# An antibody Fv against PqqD

The binder covers a largely helical face of coenzyme PQQ synthesis protein D (PqqD) from Bacillaceae. This surface combines a hydrophobic patch between helices, the end of a strand and an acidic loop. All structures and effects described here are computed, and none has been confirmed by experiment.

Target sequence: MSLKCECAKNINIVEIDNEWIIMDTENFTVTKVNAIGAYILEEVRGQRELEDIICNIADNYDVDLNTARSDVLIFLEELKGIGLIKNGRA

Starting Fv: VH: EVQLQQSGAELVRAGSSVKMSCKASGYTSDGQRMNWVKQRPGQGLEWIGYIILSNDETKYNEKFKGKTTLTVDKSSSTAYMQLRSLTSEDSAVYFCARLRRSFWGPPTEYWGQGTTLTVSS VL: DISMTQGTSSLSARLGDRVTISCRASQDINRWLNWYQQKPDGTVSLLIYYASSLASGVPSRFSGSGSGTDYSLTISTLEQEDIATYFCQQTESSVRTFGGGTKLEIK

Predicted structure:
Amino acid sequence: MSLKCECAKNINIVEIDNEWIIMDTENFTVTKVNAIGAYILEEVRGQRELEDIICNIADNYDVDLNTARSDVLIFLEELKGIGLIKNGRA
Amino acid sequence: EVQLQQSGAELVRAGSSVKMSCKASGYTSDGQRMNWVKQRPGQGLEWIGYIILSNDETKYNEKFKGKTTLTVDKSSSTAYMQLRSLTSEDSAVYFCARLRRSFWGPPTEYWGQGTTLTVSS
Amino acid sequence: DISMTQGTSSLSARLGDRVTISCRASQDINRWLNWYQQKPDGTVSLLIYYASSLASGVPSRFSGSGSGTDYSLTISTLEQEDIATYFCQQTESSVRTFGGGTKLEIK
Repeated sequence: MSLKCECAKNINIVEIDNEWIIMDTENFTVTKVNAIGAYILEEVRGQRELEDIICNIADNYDVDLNTARSDVLIFLEELKGIGLIKNGRA
Repeated sequence: EVQLQQSGAELVRAGSSVKMSCKASGYTSDGQRMNWVKQRPGQGLEWIGYIILSNDETKYNEKFKGKTTLTVDKSSSTAYMQLRSLTSEDSAVYFCARLRRSFWGPPTEYWGQGTTLTVSS
Repeated sequence: DISMTQGTSSLSARLGDRVTISCRASQDINRWLNWYQQKPDGTVSLLIYYASSLASGVPSRFSGSGSGTDYSLTISTLEQEDIATYFCQQTESSVRTFGGGTKLEIK
């Protein structure tokens, strides 16, 4: 069963000098992630199914599927805690 | 700090088998893949396959399936690669490598120093 | 398997030069491409992941670019310590493949 997530409104994701910066213009925060963290957030913004994101991470970031699931879910929970992700509408 | 320490150089006869090791220190196992890579003298890098320390799951490059067996010993955090039916084509340096991943900061990939295998006739 | 082609096996350049090394994949690899440096002593390290992002500890004079099937590694100002062989690797497929390598030498 897939968990649905949405990006918060009023965020901009920019790459500056090989760093990925997430600017939240509503809460006035700046969050730094790496390119793979930015990839995950962009896939959520594009409303990609979470299970598909997890499978891509497992294959491309060299981890088994269960560990990829745990890692991605923990990352999304951390983003939710700082206001960049919220539960999606069913 | 993670280090991958590989076993020493091997000189073995054609037709025999050899088993080499890659010991991880500095952290315990997770779901991360331990990759193995072959480099013949003066040649490029060739991916052999991976094994996952936590559950023994393996994936092989098709080219190496009949040649290689990857195993792990979880208690010692050591991965092993066995090569069978050795020929001169198997003379190479063999590396192990492991990615330390993150979504927040830049990743690090650790490579062992390599194990040199020489197959004599 | 996805084959990776580095069109130049050997490059000579002067200290301070801008150097570009190319890599082409046999199919779209969706920016899942790494660059590796192998020093003359045999030491291998990751330089670039996901086509353009620097791995930990890599100097900013290194950069990566590309998409689809065509990728490149650039050293903006060549230094002595950059003398090495450079390999691309695709990670789009679980069956990893490397390019043939480009050996960089000082003129």

Numbering is sequential along each chain. Binder residues are labelled VH or VL, and unlabelled residues belong to the target. Each round alters the reference, the best design so far, which begins as the starting Fv.

## CDR-H3 and its neighbouring loops

Round 1 tries VH Ser102Met/Pro106Lys with VL Tyr50Val, and predicted binding is greatly reduced. In the reference, VH Ser102 makes backbone hydrogen bonds with Asn34 and Tyr61, VH Pro106 grazes Asn34, and VL Tyr50 rests against Ala35 and Ile36. The variant cannot be placed reliably, so no single swap can be blamed.

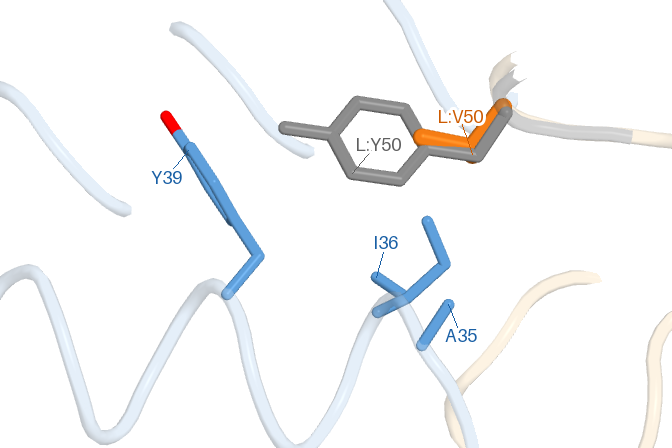
VL Tyr50Val, overlaid on the earlier pose near Ala35, Ile36 and Tyr39, with the old side chain gray, the new one orange and target residues blue. Each close-up shows one of several predicted models, with close polar atoms joined by dashes; the discussion ignores those that don't recur across predictions.

In round 2, VH Gln32Leu/Pro106Tyr with VL Arg96Ala is expected to be a much weaker binder. Its position on the target is uncertain. Leucine cannot reproduce the hydrogen bond from VH Gln32 to the Asp62 backbone, nor alanine the salt bridge from VL Arg96 to Asp62, so the grip on the acidic loop probably suffers.

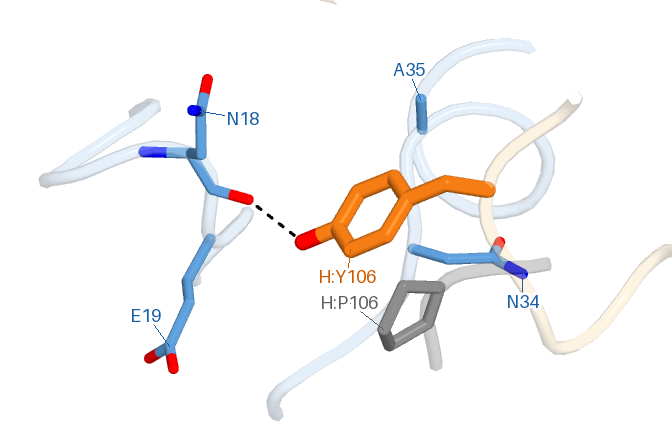
VH Pro106Tyr near Asn18, Glu19, Asn34 and Ala35.

Round 3, VH Arg33Gln/Ser102Phe/Phe103Tyr, is predicted to be strongly deleterious. No dependable complex emerges, but two central residues are involved. VH Arg33 pairs with Asp62 and hydrogen-bonds to the nearby backbone, while VH Phe103 nestles among Ile36, Ile40, Ile57, Tyr61, Val72 and Phe75. Losing the positive charge is one plausible cost.

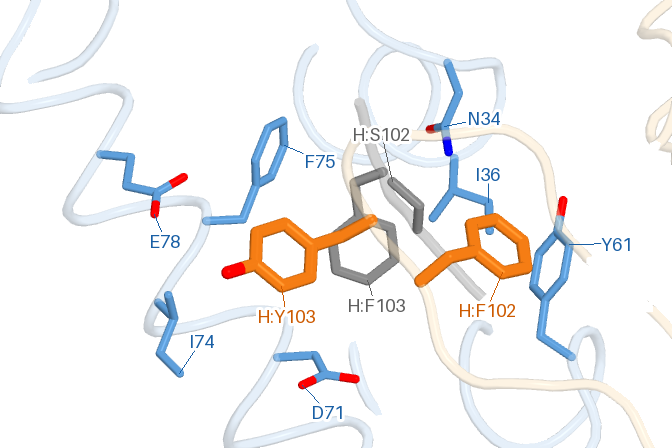
VH Ser102Phe/Phe103Tyr with Asn34, Ile36, Tyr61, Asp71 and Phe75.

## The site beside Phe75 and Glu78

Round 4 pairs VH Trp104Tyr with VL Trp32Asn, and predicted affinity is far lower. VH Trp104 normally lies against Val33, Phe75, Glu78 and Leu79, and VL Trp32 covers Ile36, Tyr39 and Asn60. Shrinking both may remove too much packing, although the pose is too uncertain to tell.

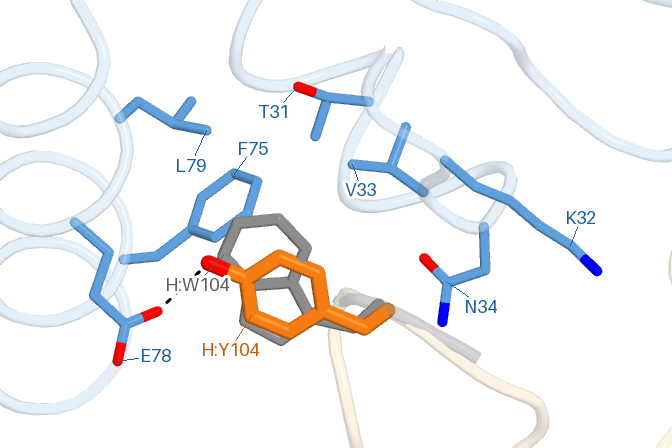
VH Trp104Tyr near Val33, Phe75, Glu78 and Leu79.

Round 5 makes VH Ser54Asn/Trp104Tyr, and predicted binding is greatly improved. This becomes the reference. Tyrosine gives up packing on Glu78 and Leu79 but keeps Val33, Phe75, the backbone bond to Asn34 and a hydrogen bond to Glu78. VH position 54 has no stable contact either way, so a better-fitting ring is the likelier cause, though the contacts do not establish it.

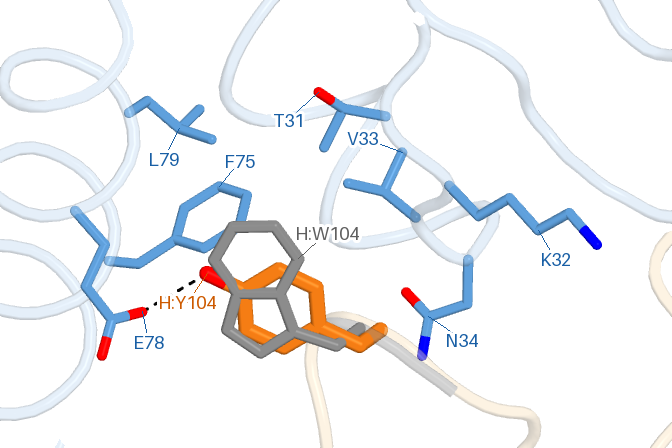
VH Trp104Tyr with Val33, Asn34, Phe75 and Glu78.

For round 6, VH Asp30Trp/Arg101Leu/Tyr104Ser, predicted affinity is much lower. The model finds no convincing placement. Leucine cannot form the salt bridge that VH Arg101 makes with Asp71, serine has no ring to lay against Phe75, and tryptophan adds bulk near Thr67.

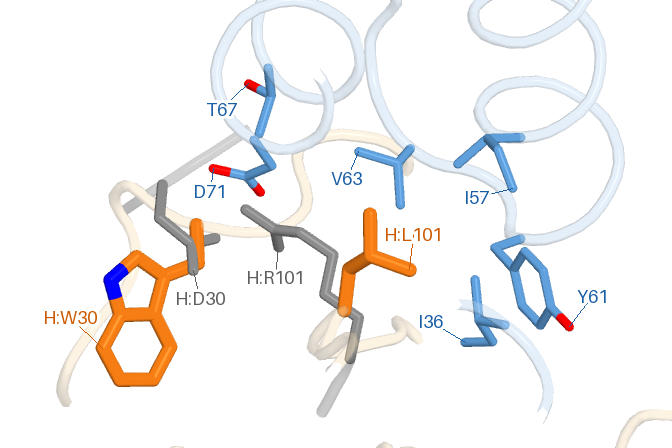
VH Asp30Trp/Arg101Leu with Tyr61, Val63, Thr67 and Asp71.

Round 7, VH Asp30Thr/Tyr104Phe with VL Glu92Leu, is expected to be a far weaker binder. Phenylalanine still packs on Val33 and Phe75 but loses the hydrogen bonds to Glu78 and Asn34. The backbone bond from VL position 92 to Asn60 also goes, as do bonds from VH Gln32 and VL Thr91. The tyrosine hydroxyl may matter, but the losses are widespread.

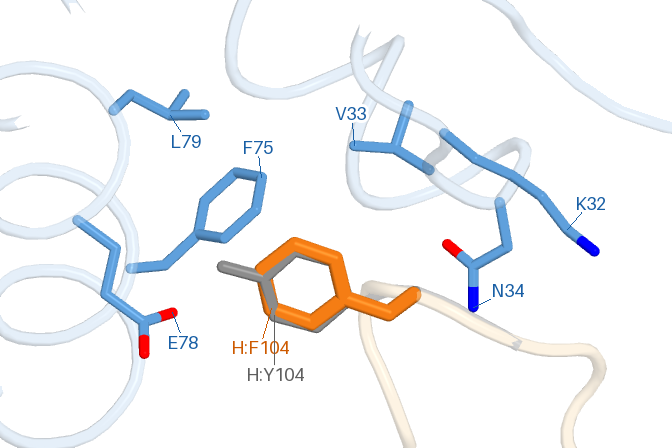
VH Tyr104Phe with Val33, Asn34, Phe75 and Glu78.

Round 8 introduces VH Gly31Lys/Gln32His/Tyr104Thr, which is predicted to be highly deleterious. VH Lys31 loses the backbone bond to Asp64, VH His32 loses the bonds to Tyr61 and Asp62, and VH Thr104 only skims Val33 and Phe75. Threonine has a hydroxyl but seems too short to replace the ring.

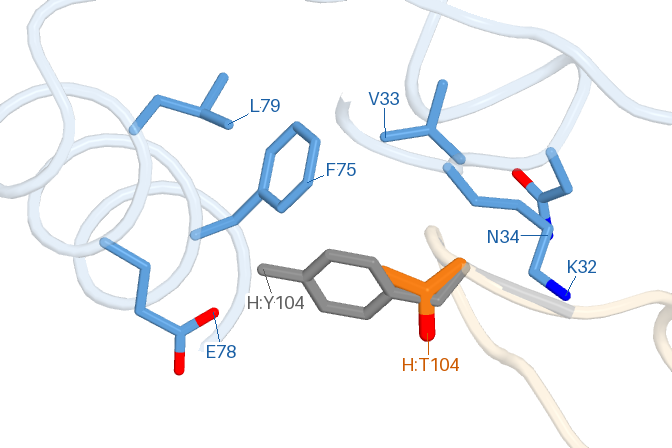
VH Tyr104Thr with Val33, Phe75 and Glu78.

## Around Asn34, Tyr61 and Asp71

With VH Arg101Tyr/Ser102Asp/Gly105Thr in round 9, predicted binding is improved, and all three swaps enter the reference. VH Tyr101 still packs on Tyr61 and Val63, and trades the Asp71 salt bridge for a hydrogen bond. A rigid ring may suit this partly hydrophobic site better than flexible arginine. VH Asp102 and VH Thr105 keep their backbone bonds to Asn34, and VL Tyr49 gains one to the Ala35 backbone. These changes apparently outweigh bonds lost at VH positions 32 and 102.

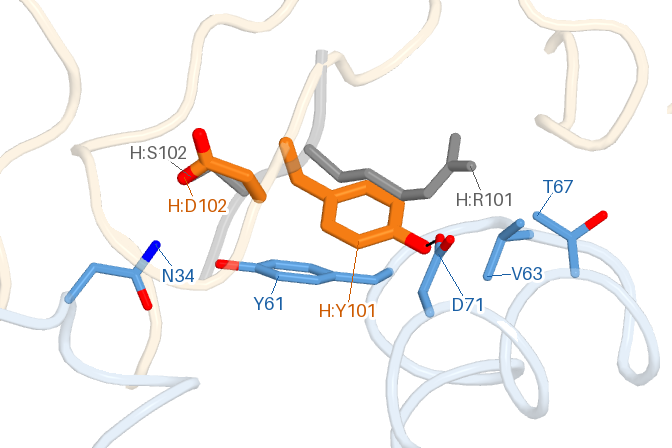
VH Arg101Tyr/Ser102Asp with Asn34, Tyr61, Val63 and Asp71.

Round 10, VH Gly31Ile/Tyr104Leu/Pro107Gly, gives a far lower predicted affinity. VH Ile31 loses Asp64, and VH Leu104 keeps only a backbone bond to Asn34, without Val33, Phe75 or Glu78. Hydrophobicity alone seems insufficient there, and replacing proline with glycine may also loosen CDR-H3.

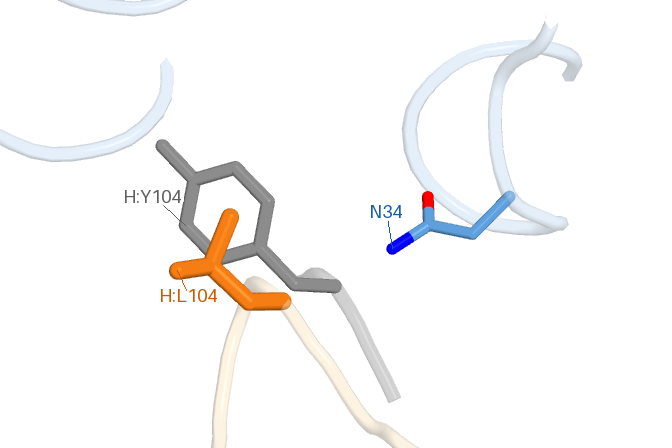
VH Tyr104Leu beside Asn34, with the old binder overlaid on the new pose.

Round 11 combines VH Gly31Ala with VL Tyr49Asp and is expected to be a weaker binder. VH Ala31 loses the Asp64 bond, while VL Asp49 leaves Ala35 and Ile36 and hydrogen-bonds to Tyr61. VH Phe103 loses touch with Tyr61 and Ile57. A small charged group appears to be a poor cover for Ile36.

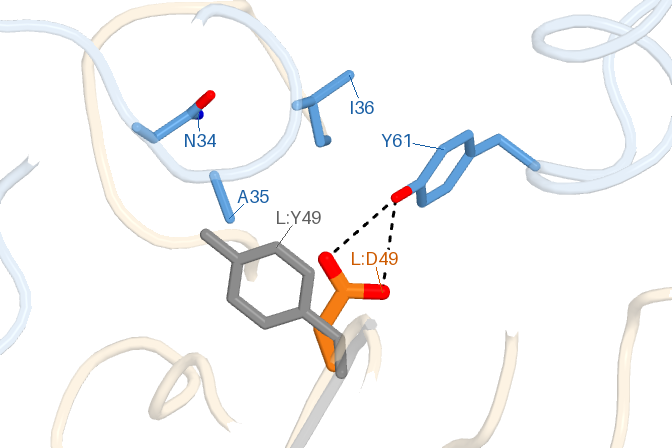
VL Tyr49Asp with Ala35, Ile36 and Tyr61.

In round 12, VH Tyr101His/Phe103Tyr with VL Tyr49Ile, predicted binding is reduced. VH His101 bonds to the Tyr61 backbone instead of Asp71, VL Ile49 also abandons Ala35 and Ile36, and VH Asn35 loses Asp62. VH Tyr103 keeps all its contacts, though burying a hydroxyl among nonpolar residues could be costly.

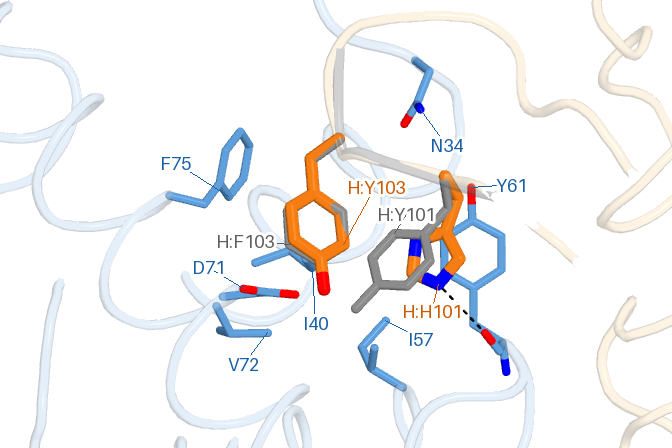
VH Tyr101His/Phe103Tyr with Ile40, Ile57, Tyr61, Asp71 and Phe75.

Round 13, VH Tyr101Phe/Asp102Gly with VL Tyr50Gln, is predicted to be deleterious. VH Phe101 loses the Asp71 bond but adds packing on Ile36 and Ile57, and VH Gly102 still holds Asn34. VL Gln50 exchanges Ile36 and Tyr39 for Ala35 and Tyr61, and VL Trp32 also loses Ile36. Weaker light-chain packing may contribute.

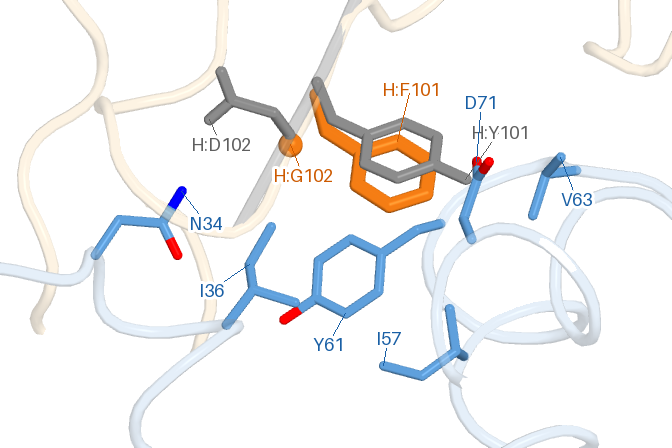
VH Tyr101Phe/Asp102Gly with Asn34, Ile36, Tyr61 and Asp71.

Round 14 tests VH Asn54Gly/Tyr101Phe/Thr105Asn with VL Leu54Tyr. Predicted binding is essentially unchanged, and the reference stands. VH Asn105 keeps the backbone bond to Asn34, and VL Tyr54 keeps its contacts with Asn18. VH Phe101 packs on Tyr61 and Val63 without bonding to Asp71, so that bond looks dispensable, unless new VL Thr91 contacts with Asn60 compensate.

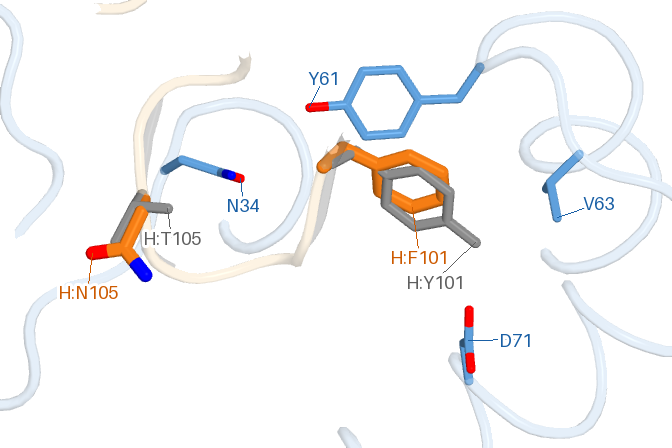
VH Tyr101Phe/Thr105Asn with Asn34, Tyr61, Val63 and Asp71.

Round 15, VH Arg33Asn/Leu99Gly/Tyr101Pro/Phe103Asn, is expected to be a much weaker binder. No trustworthy pose results. The swaps remove the arginine paired with Asp59 and Asp62, along with three side chains that pack on Tyr61, probably undermining both charged and hydrophobic anchors.

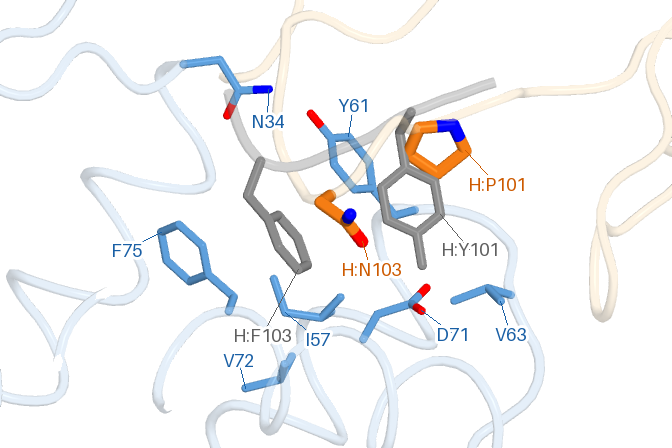
VH Tyr101Pro/Phe103Asn overlaid on the earlier pose, with Ile57, Tyr61, Val72 and Phe75.

## The rim and the backbone contacts

Round 16 joins VH Leu53Pro/Asn54Gly to VL Trp32Asn/Val95Ile, and predicted affinity is higher. All four are carried forward. VL Asn32 gives up packing on Ile36 and Tyr39 but hydrogen-bonds to Asn60, a natural partner for an amide. VL Arg96 gains a bond to the Asn60 backbone and VH Tyr101 reaches Ile36, while VH Phe103 loses Ile57 and Tyr61 and VH Tyr104 loses Asn34. The other three new residues make no stable contact but may shape their loops. VL Trp32Asn also appeared in round 4, so its effect seems to depend on the surrounding sequence.

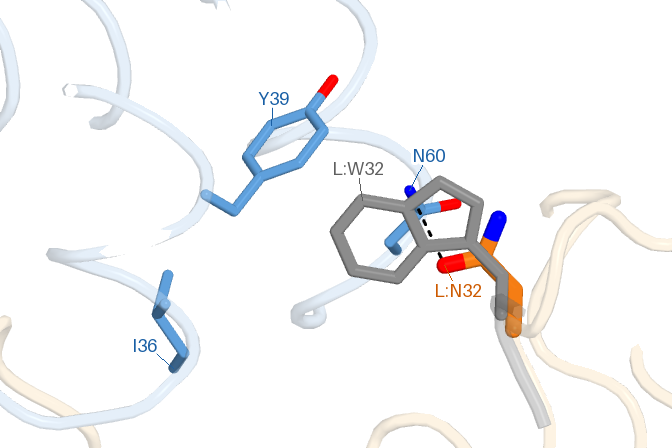
VL Trp32Asn with Ile36, Tyr39 and Asn60.

Round 17 makes VH Gly31Ala/Thr105Ile with VL Tyr50Leu, and predicted binding is sharply reduced. VH Ala31 keeps the Asp64 bond this time, and VL Leu50 gains packing on Ala35, Tyr39 and Tyr61. However, VH Ile105 and VH Asp102 both lose their backbone bonds to Asn34, suggesting that CDR-H3 has shifted unfavorably.

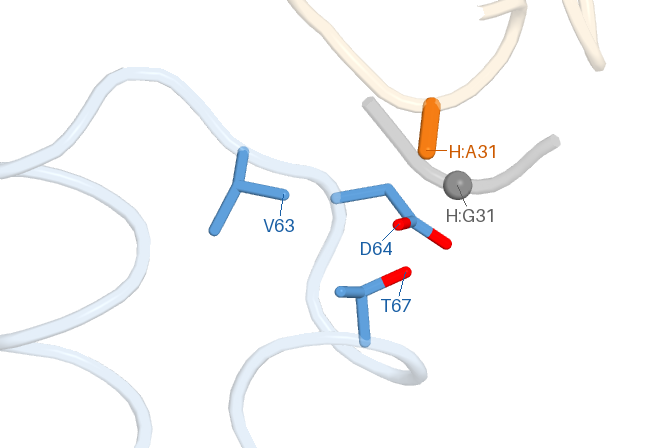
VH Gly31Ala with Val63, Asp64 and Thr67.

Round 18, VH Asp102Ser with VL Ala51Gly, is predicted to be neutral, leaving the reference in place. Serine keeps the backbone bond to Asn34, and VL position 51 has no stable contact before or after. The negative charge at VH position 102 therefore seems unnecessary.

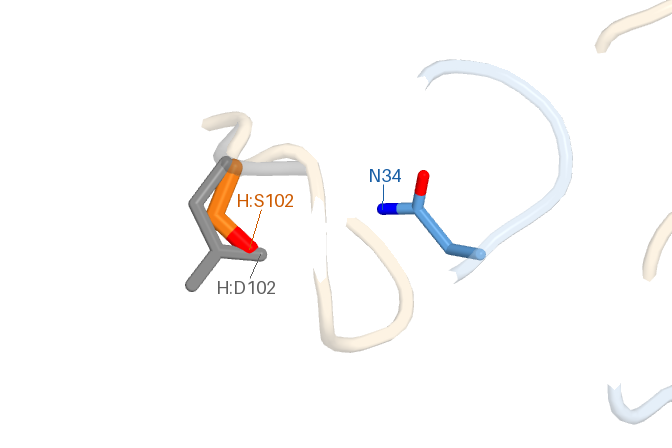
VH Asp102Ser beside Asn34.

## What the PqqD surface asks of a binder

The best design is the one from round 16, which also carries swaps from rounds 5 and 9. Its interface is modelled with confidence, and its predicted binding is far stronger than that of the starting Fv.

Final sequence: VH: EVQLQQSGAELVRAGSSVKMSCKASGYTSDGQRMNWVKQRPGQGLEWIGYIIPGNDETKYNEKFKGKTTLTVDKSSSTAYMQLRSLTSEDSAVYFCARLRYDFYTPPTEYWGQGTTLTVSS VL: DISMTQGTSSLSARLGDRVTISCRASQDINRNLNWYQQKPDGTVSLLIYYASSLASGVPSRFSGSGSGTDYSLTISTLEQEDIATYFCQQTESSIRTFGGGTKLEIK

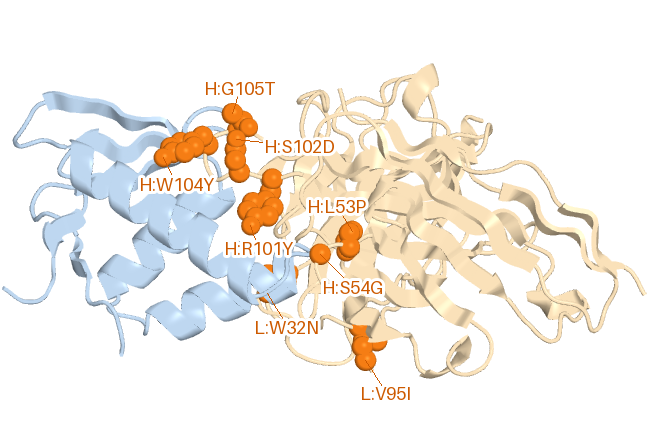
The whole final complex, with the target pale blue, the binder pale orange and side chains that differ from the start as orange spheres.

Since swaps always came in groups, the lessons for single positions are inferences. The predictions favor an aromatic CDR-H3: VH Phe103 in the hydrophobic patch, tyrosine or phenylalanine at VH position 101 against Tyr61 and Val63, and VH Tyr104 spanning Val33, Phe75 and Glu78. Small polar residues at VH positions 102 and 105 are compatible with the backbone bonds to Asn34.

At the acidic loop, they favor VH Arg33 and VL Arg96 paired with Asp62, and VH Gly31 against Asp64. VL Tyr49 covers Ala35 and Ile36, and VL Asn32 suits Asn60 in the final sequence context. The modelled results argue against removing either arginine, enlarging VH Gly31, replacing the VL tyrosines at 49 and 50, adding polarity at VH position 103, or putting a small or aliphatic side chain at VH position 104.